Researcher: A leucine sits on a loop of the target, a hydrophobic side chain amid charged neighbours. The target is a bacterial polymerase nucleotidyl transferase domain-containing protein.

Its sequence is: MVQEFDFNMMKISEIIKRVTQICRSLHVVRLDLFGSFATGTATSRSDVDFVVYGEVDHEALEEAVEKIDTLRKIDFFYYDEIENKYLLEDIKKYGKQIY

The starting minibinder, of 85 residues, is: SGEEERLVAKLTKDEQRFHRRARRLILRIVAEIDDPEEIARQIAKAIRYLRDAGRLKVAEASLALGLSAARERGVYRELVEALAQ

Backbone model:
Amino acid sequence: MVQEFDFNMMKISEIIKRVTQICRSLHVVRLDLFGSFATGTATSRSDVDFVVYGEVDHEALEEAVEKIDTLRKIDFFYYDEIENKYLLEDIKKYGKQIY
Amino acid sequence: SGEEERLVAKLTKDEQRFHRRARRLILRIVAEIDDPEEIARQIAKAIRYLRDAGRLKVAEASLALGLSAARERGVYRELVEALAQ
């Protein structure tokens, strides 16, 4: 398989690192990777999904994440606000704890 | 650019945030890369990525910026050719 790498496109590992740094600076108590990157099914077009545990200033998080130089969409699931039992089960089953 | 600004005004707030990230990337490409064909290839690649990811309105606004930036940098023809590929 030929891996296409855009010289000016950020690696997924760097995106995860920067999101982790932002979340720690905002005192997020736990961060999981979720979705296709957690299950190993991601493509070059996949969003990067995270699960955020505990209280966090949502606007501060979105403002900081906006500064990450990537064209990938970065999505946040706020665990304490989720009411959908199937989503909660999926997070528990497929989420990969970062910290 | 005036066309970019007109298109951005039609975006949702979330799309505008995403477009600001795309704009930073495109402007960095034209500022940091010396090779005209490489500038064009990188901008075209960014636009194709946005289109393929289903972000068509953001792609349209970003294309308007890319064409304006390429014209200012003297690489407009290279960009048009790269977009045609």

How do they meet?

Modeller: That leucine, target Leu71, lies against binder Phe18 and Leu25 from helix 2 and Tyr49 from helix 3. Arginines along helix 2 face the target's acidic Glu59, Glu66 and Asp69. Every structure and change in binding here is computed, not measured.

Researcher: With the starting design as the reference, what does R20K+A46E do to the interaction?

Modeller: It is predicted to loosen it greatly, leaving no reliable bound arrangement. In the reference, binder Arg20 pairs with target Glu66, and binder Ala46 grazes target Leu71. Lysine keeps the charge, whereas glutamate may bring unwelcome bulk and charge near the leucine, but either replacement could be responsible.

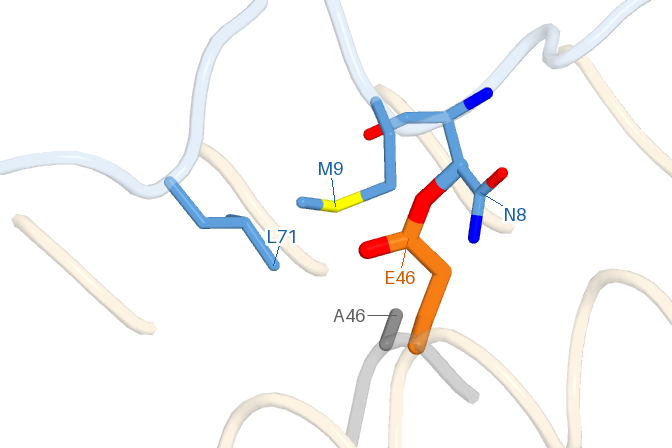
A46E is shown near target Asn8, Met9 and Leu71, with the old side chain gray, the new one orange and target residues blue. The close-ups each come from a single predicted structure, whose polar contacts are dashed; the description keeps to bonds found in a majority of the models.

Researcher: Does Y49F+R55Q bring stronger binding than the reference?

Modeller: Yes, stronger binding is predicted, and this mutant becomes the reference. Binder Phe49 gives up tyrosine's hydrogen bond to the target's Ser44 backbone, stays against Arg45 and Leu71, and adds Arg72. In a binder loop, Gln55 loses a salt bridge to target Asp47 but removes a positive charge beside target Lys73. Better packing, less repulsion or both may account for the gain.

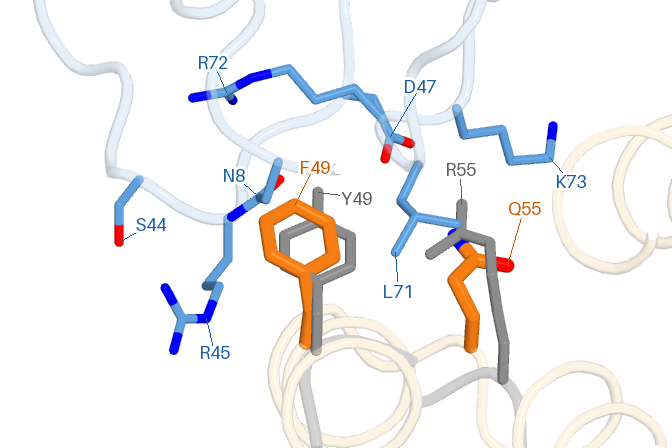
Y49F+R55Q is shown with target Ser44, Arg45, Asp47, Leu71, Arg72 and Lys73.

Researcher: Does F49I reduce affinity?

Modeller: Yes, predicted affinity decreases. Isoleucine keeps target Leu71 and reaches Asn8, but loses Arg45 and Arg72. New contacts from binder Gln42 and Lys45 do not make up the difference. The broad aromatic ring probably spans this patch better than a shorter, branched side chain, and Phe49 stays.

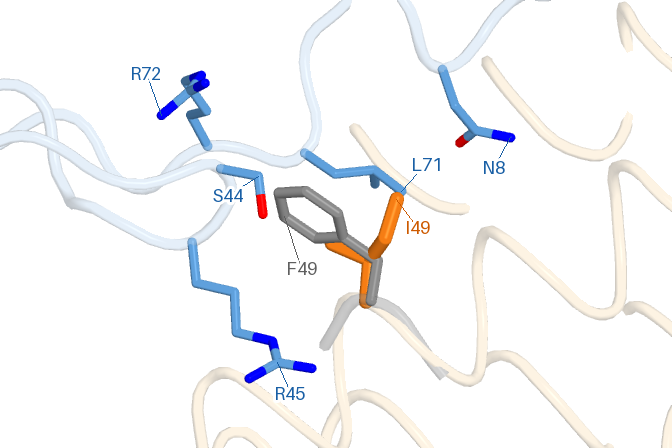
F49I is shown with target Asn8, Arg45, Leu71 and Arg72.

Researcher: Would R17Y+D52H strengthen the binder's grip?

Modeller: No, the modelled grip weakens sharply, and the binder cannot be placed with confidence. The reference has salt bridges from binder Arg17 to target Glu59 and from binder Asp52, on helix 3, to target Arg45. Removing a complementary charge from each helix may be too costly, though the two effects are not separated.

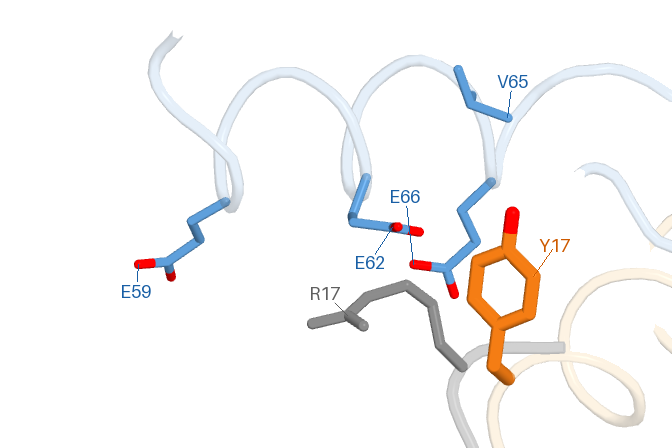
R17Y is shown with target Glu59, Glu62 and Glu66.

Researcher: How would you describe the impact of R20M?

Modeller: Strongly negative, by the prediction. Binder Arg20 lies along target Glu66 and forms a salt bridge with it, while methionine hardly reaches it. Since this replacement comes alone, it suggests that a long side chain is not enough here without the positive charge.

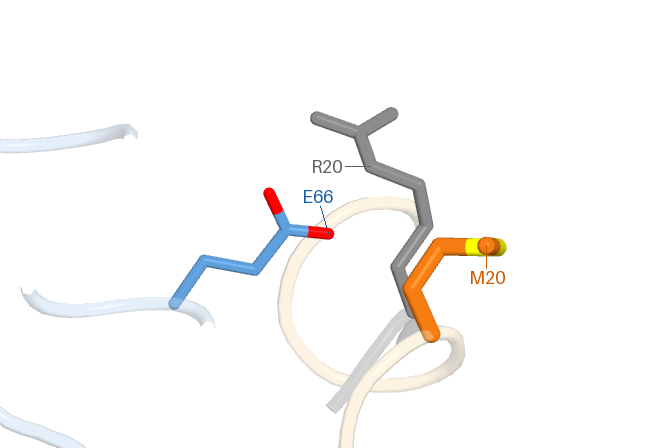
R20M is shown with target Glu66.

Researcher: What is the impact of R17K+K45R on binding strength?

Modeller: Computed binding strength decreases. Binder Lys17 pairs with target Glu62, giving up arginine's bridge to Glu59 and its packing against Glu62 and Glu66. At binder position 45, arginine keeps lysine's bridge to target Asp6. Both replacements preserve charge, and the altered contacts make position 17 the likelier cause.

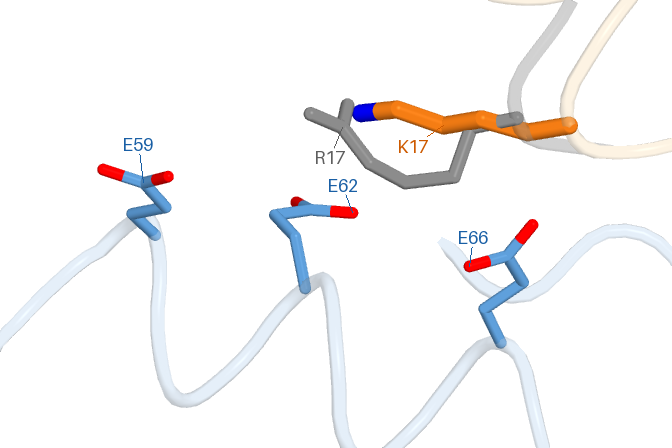
R17K is shown with target Glu59, Glu62 and Glu66.

Researcher: What does R17Y+D34E do to the interaction?

Modeller: It loosens the modelled interaction. Binder Tyr17 rests on target Glu62 and hydrogen bonds to its backbone, but the bridge to Glu59 goes, as does binder Arg24's bond to the target's Glu66 backbone. Binder position 34, in a loop, has no lasting target contact either way. The loss is milder than with R17Y+D52H, hinting that D52H contributes there.

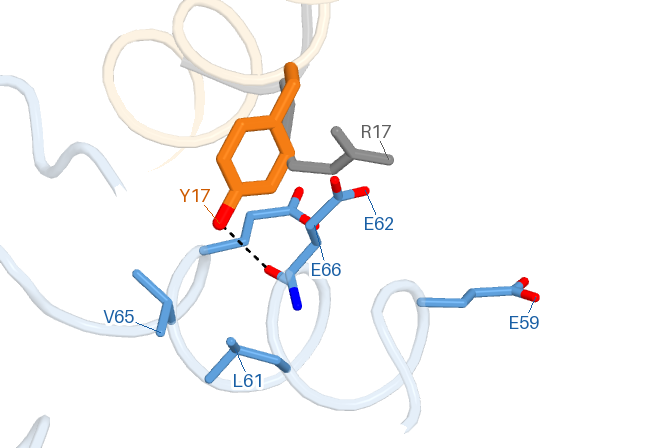
R17Y is shown with target Glu59, Leu61, Glu62, Val65 and Glu66.

Researcher: Does K45R+A46I bind more strongly than the reference?

Modeller: No, predicted binding is far weaker, with no dependable docking. In the reference, binder Lys45 pairs with target Asp6, a bridge that arginine preserves in R17K+K45R. Suspicion therefore falls on binder position 46, where alanine just brushes target Leu71. Both mutants that enlarge it fare very badly, so space may be tight, although neither changes it alone.

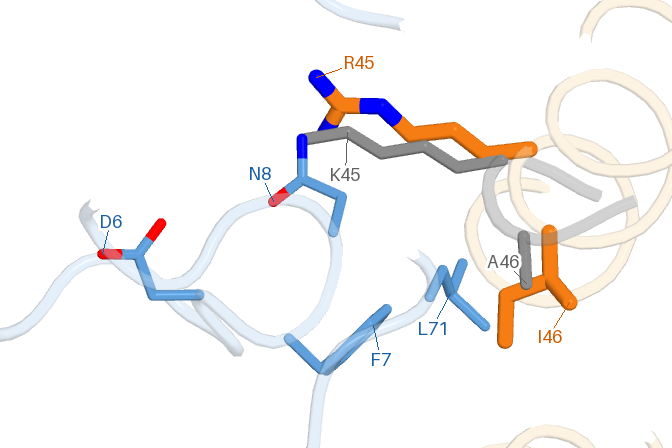
K45R+A46I is shown with target Asp6, Phe7, Asn8 and Leu71.

Researcher: Does F18L+R28E reduce affinity?

Modeller: No, predicted affinity seems steady, and the reference stays. Binder Leu18 keeps target Leu71 but loses the ring's contacts with Arg72 and Lys73. Binder Glu28 replaces a salt bridge to target Asp69 with a nearby like charge, yet gains packing against target Phe7. Either the lost contacts matter little or the changes offset each other.

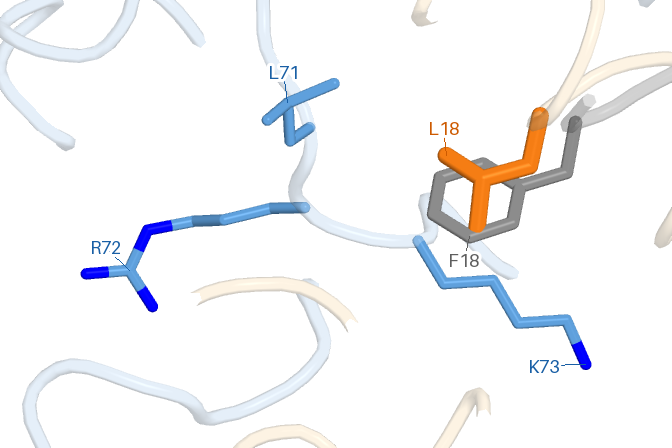
F18L is shown with target Leu71, Arg72 and Lys73.

Researcher: Would F18L+R21K strengthen the grip?

Modeller: No, modelled binding stays roughly where it is, and neither replacement is kept. Binder Leu18 again holds only target Leu71. Binder Lys21 retains arginine's packing against target Glu66 and its hydrogen bonds to the Ile68 and Thr70 backbone, though not to Arg72. Another long, positive hydrogen bond donor apparently does much of the same job.

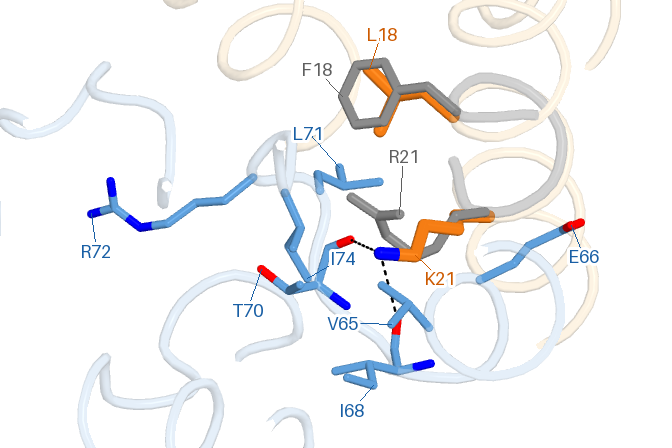
F18L+R21K is shown with target Glu66, Ile68, Thr70, Leu71 and Arg72.

Researcher: How would you describe the impact of R24Q+D52N?

Modeller: The expected impact is strongly negative. Binder Arg24 hydrogen bonds to the target backbone at Glu66 and Lys67 and pairs with Asp69, whereas the shorter glutamine makes no stable contact. Binder Asn52 still lies against target Arg45 but cannot form the salt bridge. Both losses plausibly contribute.

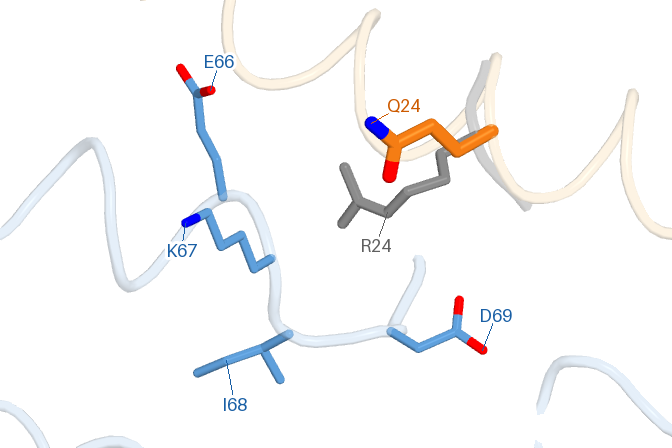
R24Q is shown with target Glu66, Lys67, Ile68 and Asp69.

Researcher: What is the impact of A22S+R24N on binding strength?

Modeller: Predicted binding strength decreases. Binder position 22 only skims target Leu71, as alanine or serine. Binder Asn24 loses arginine's backbone bonds and salt bridge and scarcely meets target Glu66, while binder Leu25 loses target Thr70. This again suggests that position 24 needs reach and charge.

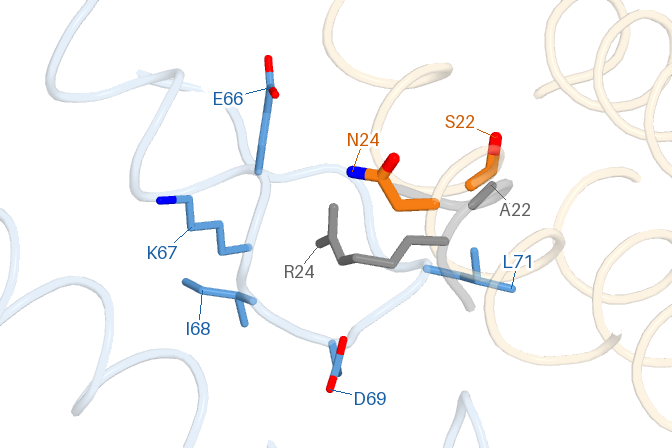
A22S+R24N is shown with target Glu66, Lys67, Asp69 and Leu71.

Researcher: What does R28Q do to the interaction?

Modeller: It tightens the predicted interaction, and this mutant becomes the reference. Binder Arg28, on helix 2, forms a salt bridge with target Asp69, which glutamine only grazes, so the contacts do not explain the gain. One possibility is less crowding of positive charge beside binder Arg24, which pairs with the same aspartate.

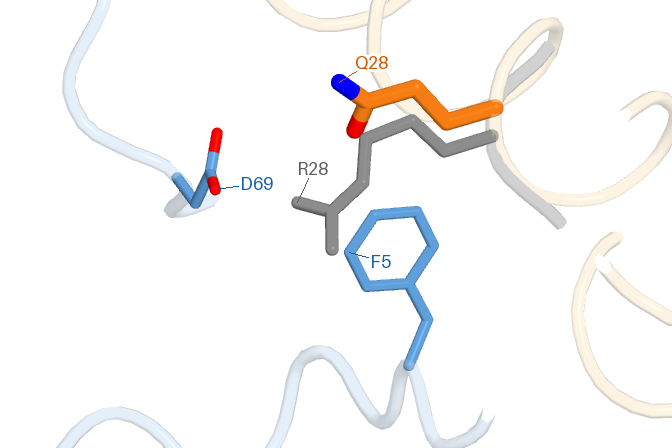
R28Q is shown with target Phe5 and Asp69.

Researcher: Does R17Q+R21F bring stronger binding than this reference?

Modeller: No, computed binding weakens greatly, and no trustworthy complex emerges. In this reference, binder Arg17 only packs against target Glu62, while binder Arg21 hydrogen bonds to the target backbone at Thr70 and Arg72. A phenyl ring cannot donate those bonds, which is probably the larger problem.

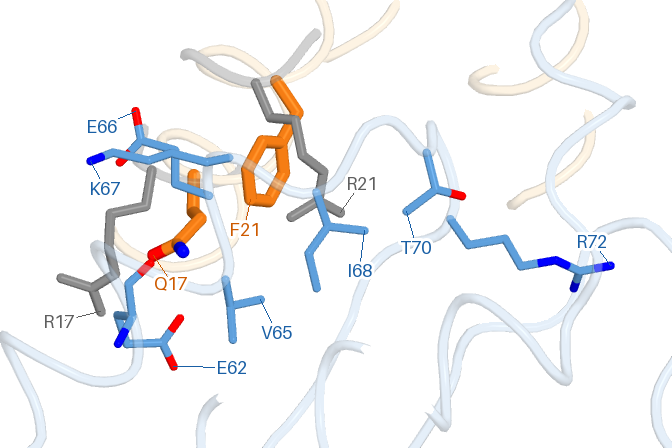
R17Q+R21F is laid onto the reference's pose, with target Glu62, Glu66, Thr70 and Arg72.

Researcher: Does R21L+D52M reduce affinity?

Modeller: Yes, predicted affinity falls steeply, and the binder's placement is uncertain. These nonpolar side chains can supply neither binder Arg21's bonds to the target loop's backbone nor binder Asp52's bridge to target Arg45. That fits a need for polar groups at these positions, without showing which matters more.

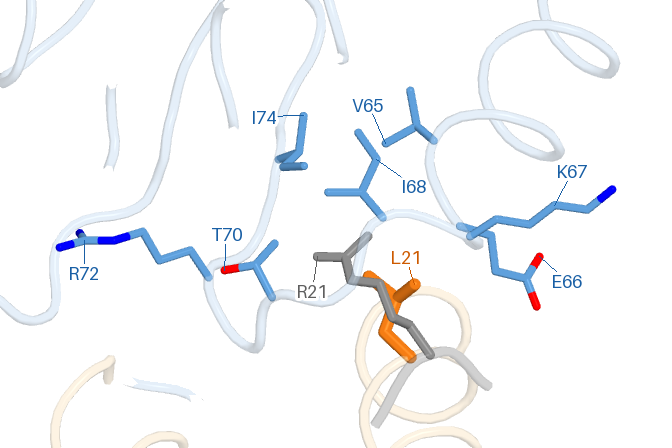
R21L is laid onto the reference's pose, with target Glu66, Ile68, Thr70 and Arg72.

Researcher: Would R17Y+I29P strengthen the grip?

Modeller: Yes, it strengthens modelled binding, and both replacements are kept. Binder Tyr17 rests against target Glu62, as arginine does. Binder Pro29 loses isoleucine's contact with target Phe7, while binder Arg24 gains a hydrogen bond to the target's Ile68 backbone. Proline may adjust helix 2, and Arg17 may be cheaper to replace now that it lacks its bridge to target Glu59. The other R17Y mutants fare worse than their reference, so tyrosine alone cannot be credited.

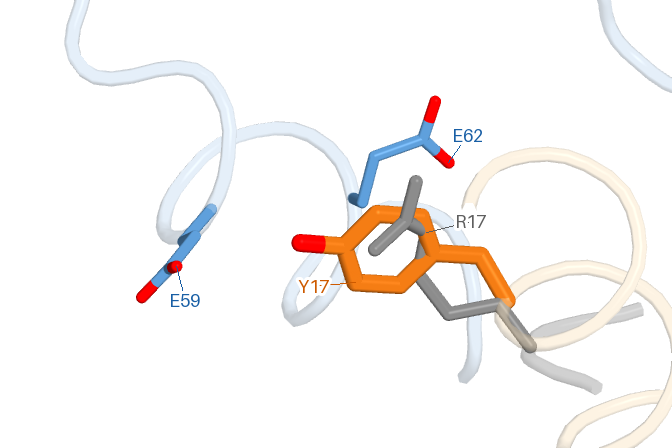
R17Y is shown with target Glu59 and Glu62.

Researcher: Which design is best overall?

Modeller: The one carrying R17Y+R28Q+I29P+Y49F+R55Q. It is predicted to bind far better than the start, with a confidently modelled interface.

Its sequence is: SGEEERLVAKLTKDEQYFHRRARRLILQPVAEIDDPEEIARQIAKAIRFLRDAGQLKVAEASLALGLSAARERGVYRELVEALAQ

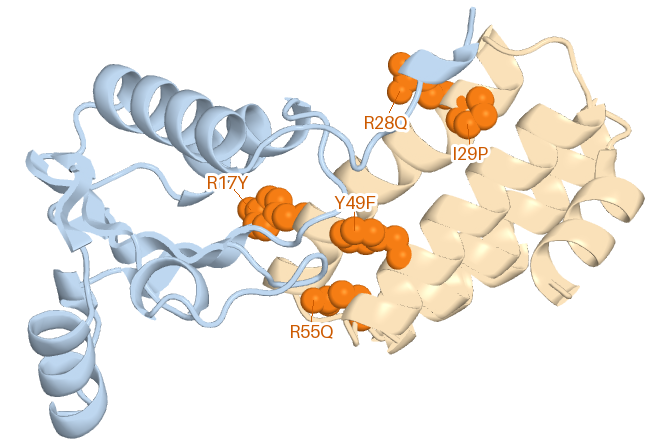
The final complex is shown with the target pale blue, the binder pale orange and the side chains that differ from the start as orange spheres.

Researcher: What does this target want from a binder?

Modeller: The predictions favor hydrophobic packing around target Leu71, supplied by binder Phe18, Leu25 and Phe49. Position 49 does better with phenylalanine than isoleucine, while position 18 appears to tolerate leucine.

Beside that patch, they favor long, positive side chains on helix 2: binder Arg20 for target Glu66, arginine or perhaps lysine at 21 for the target loop's backbone, and binder Arg24 for the target backbone and Asp69. On helix 3, binder Asp52 complements target Arg45, and binder Lys45 complements target Asp6.

They argue against nonpolar side chains at binder positions 20 and 21, shortening 24, neutralizing 52 or enlarging Ala46, though all but position 20 rest on paired replacements. Not every salt bridge is worth keeping: the favored design has glutamine in place of arginine at both 28 and 55.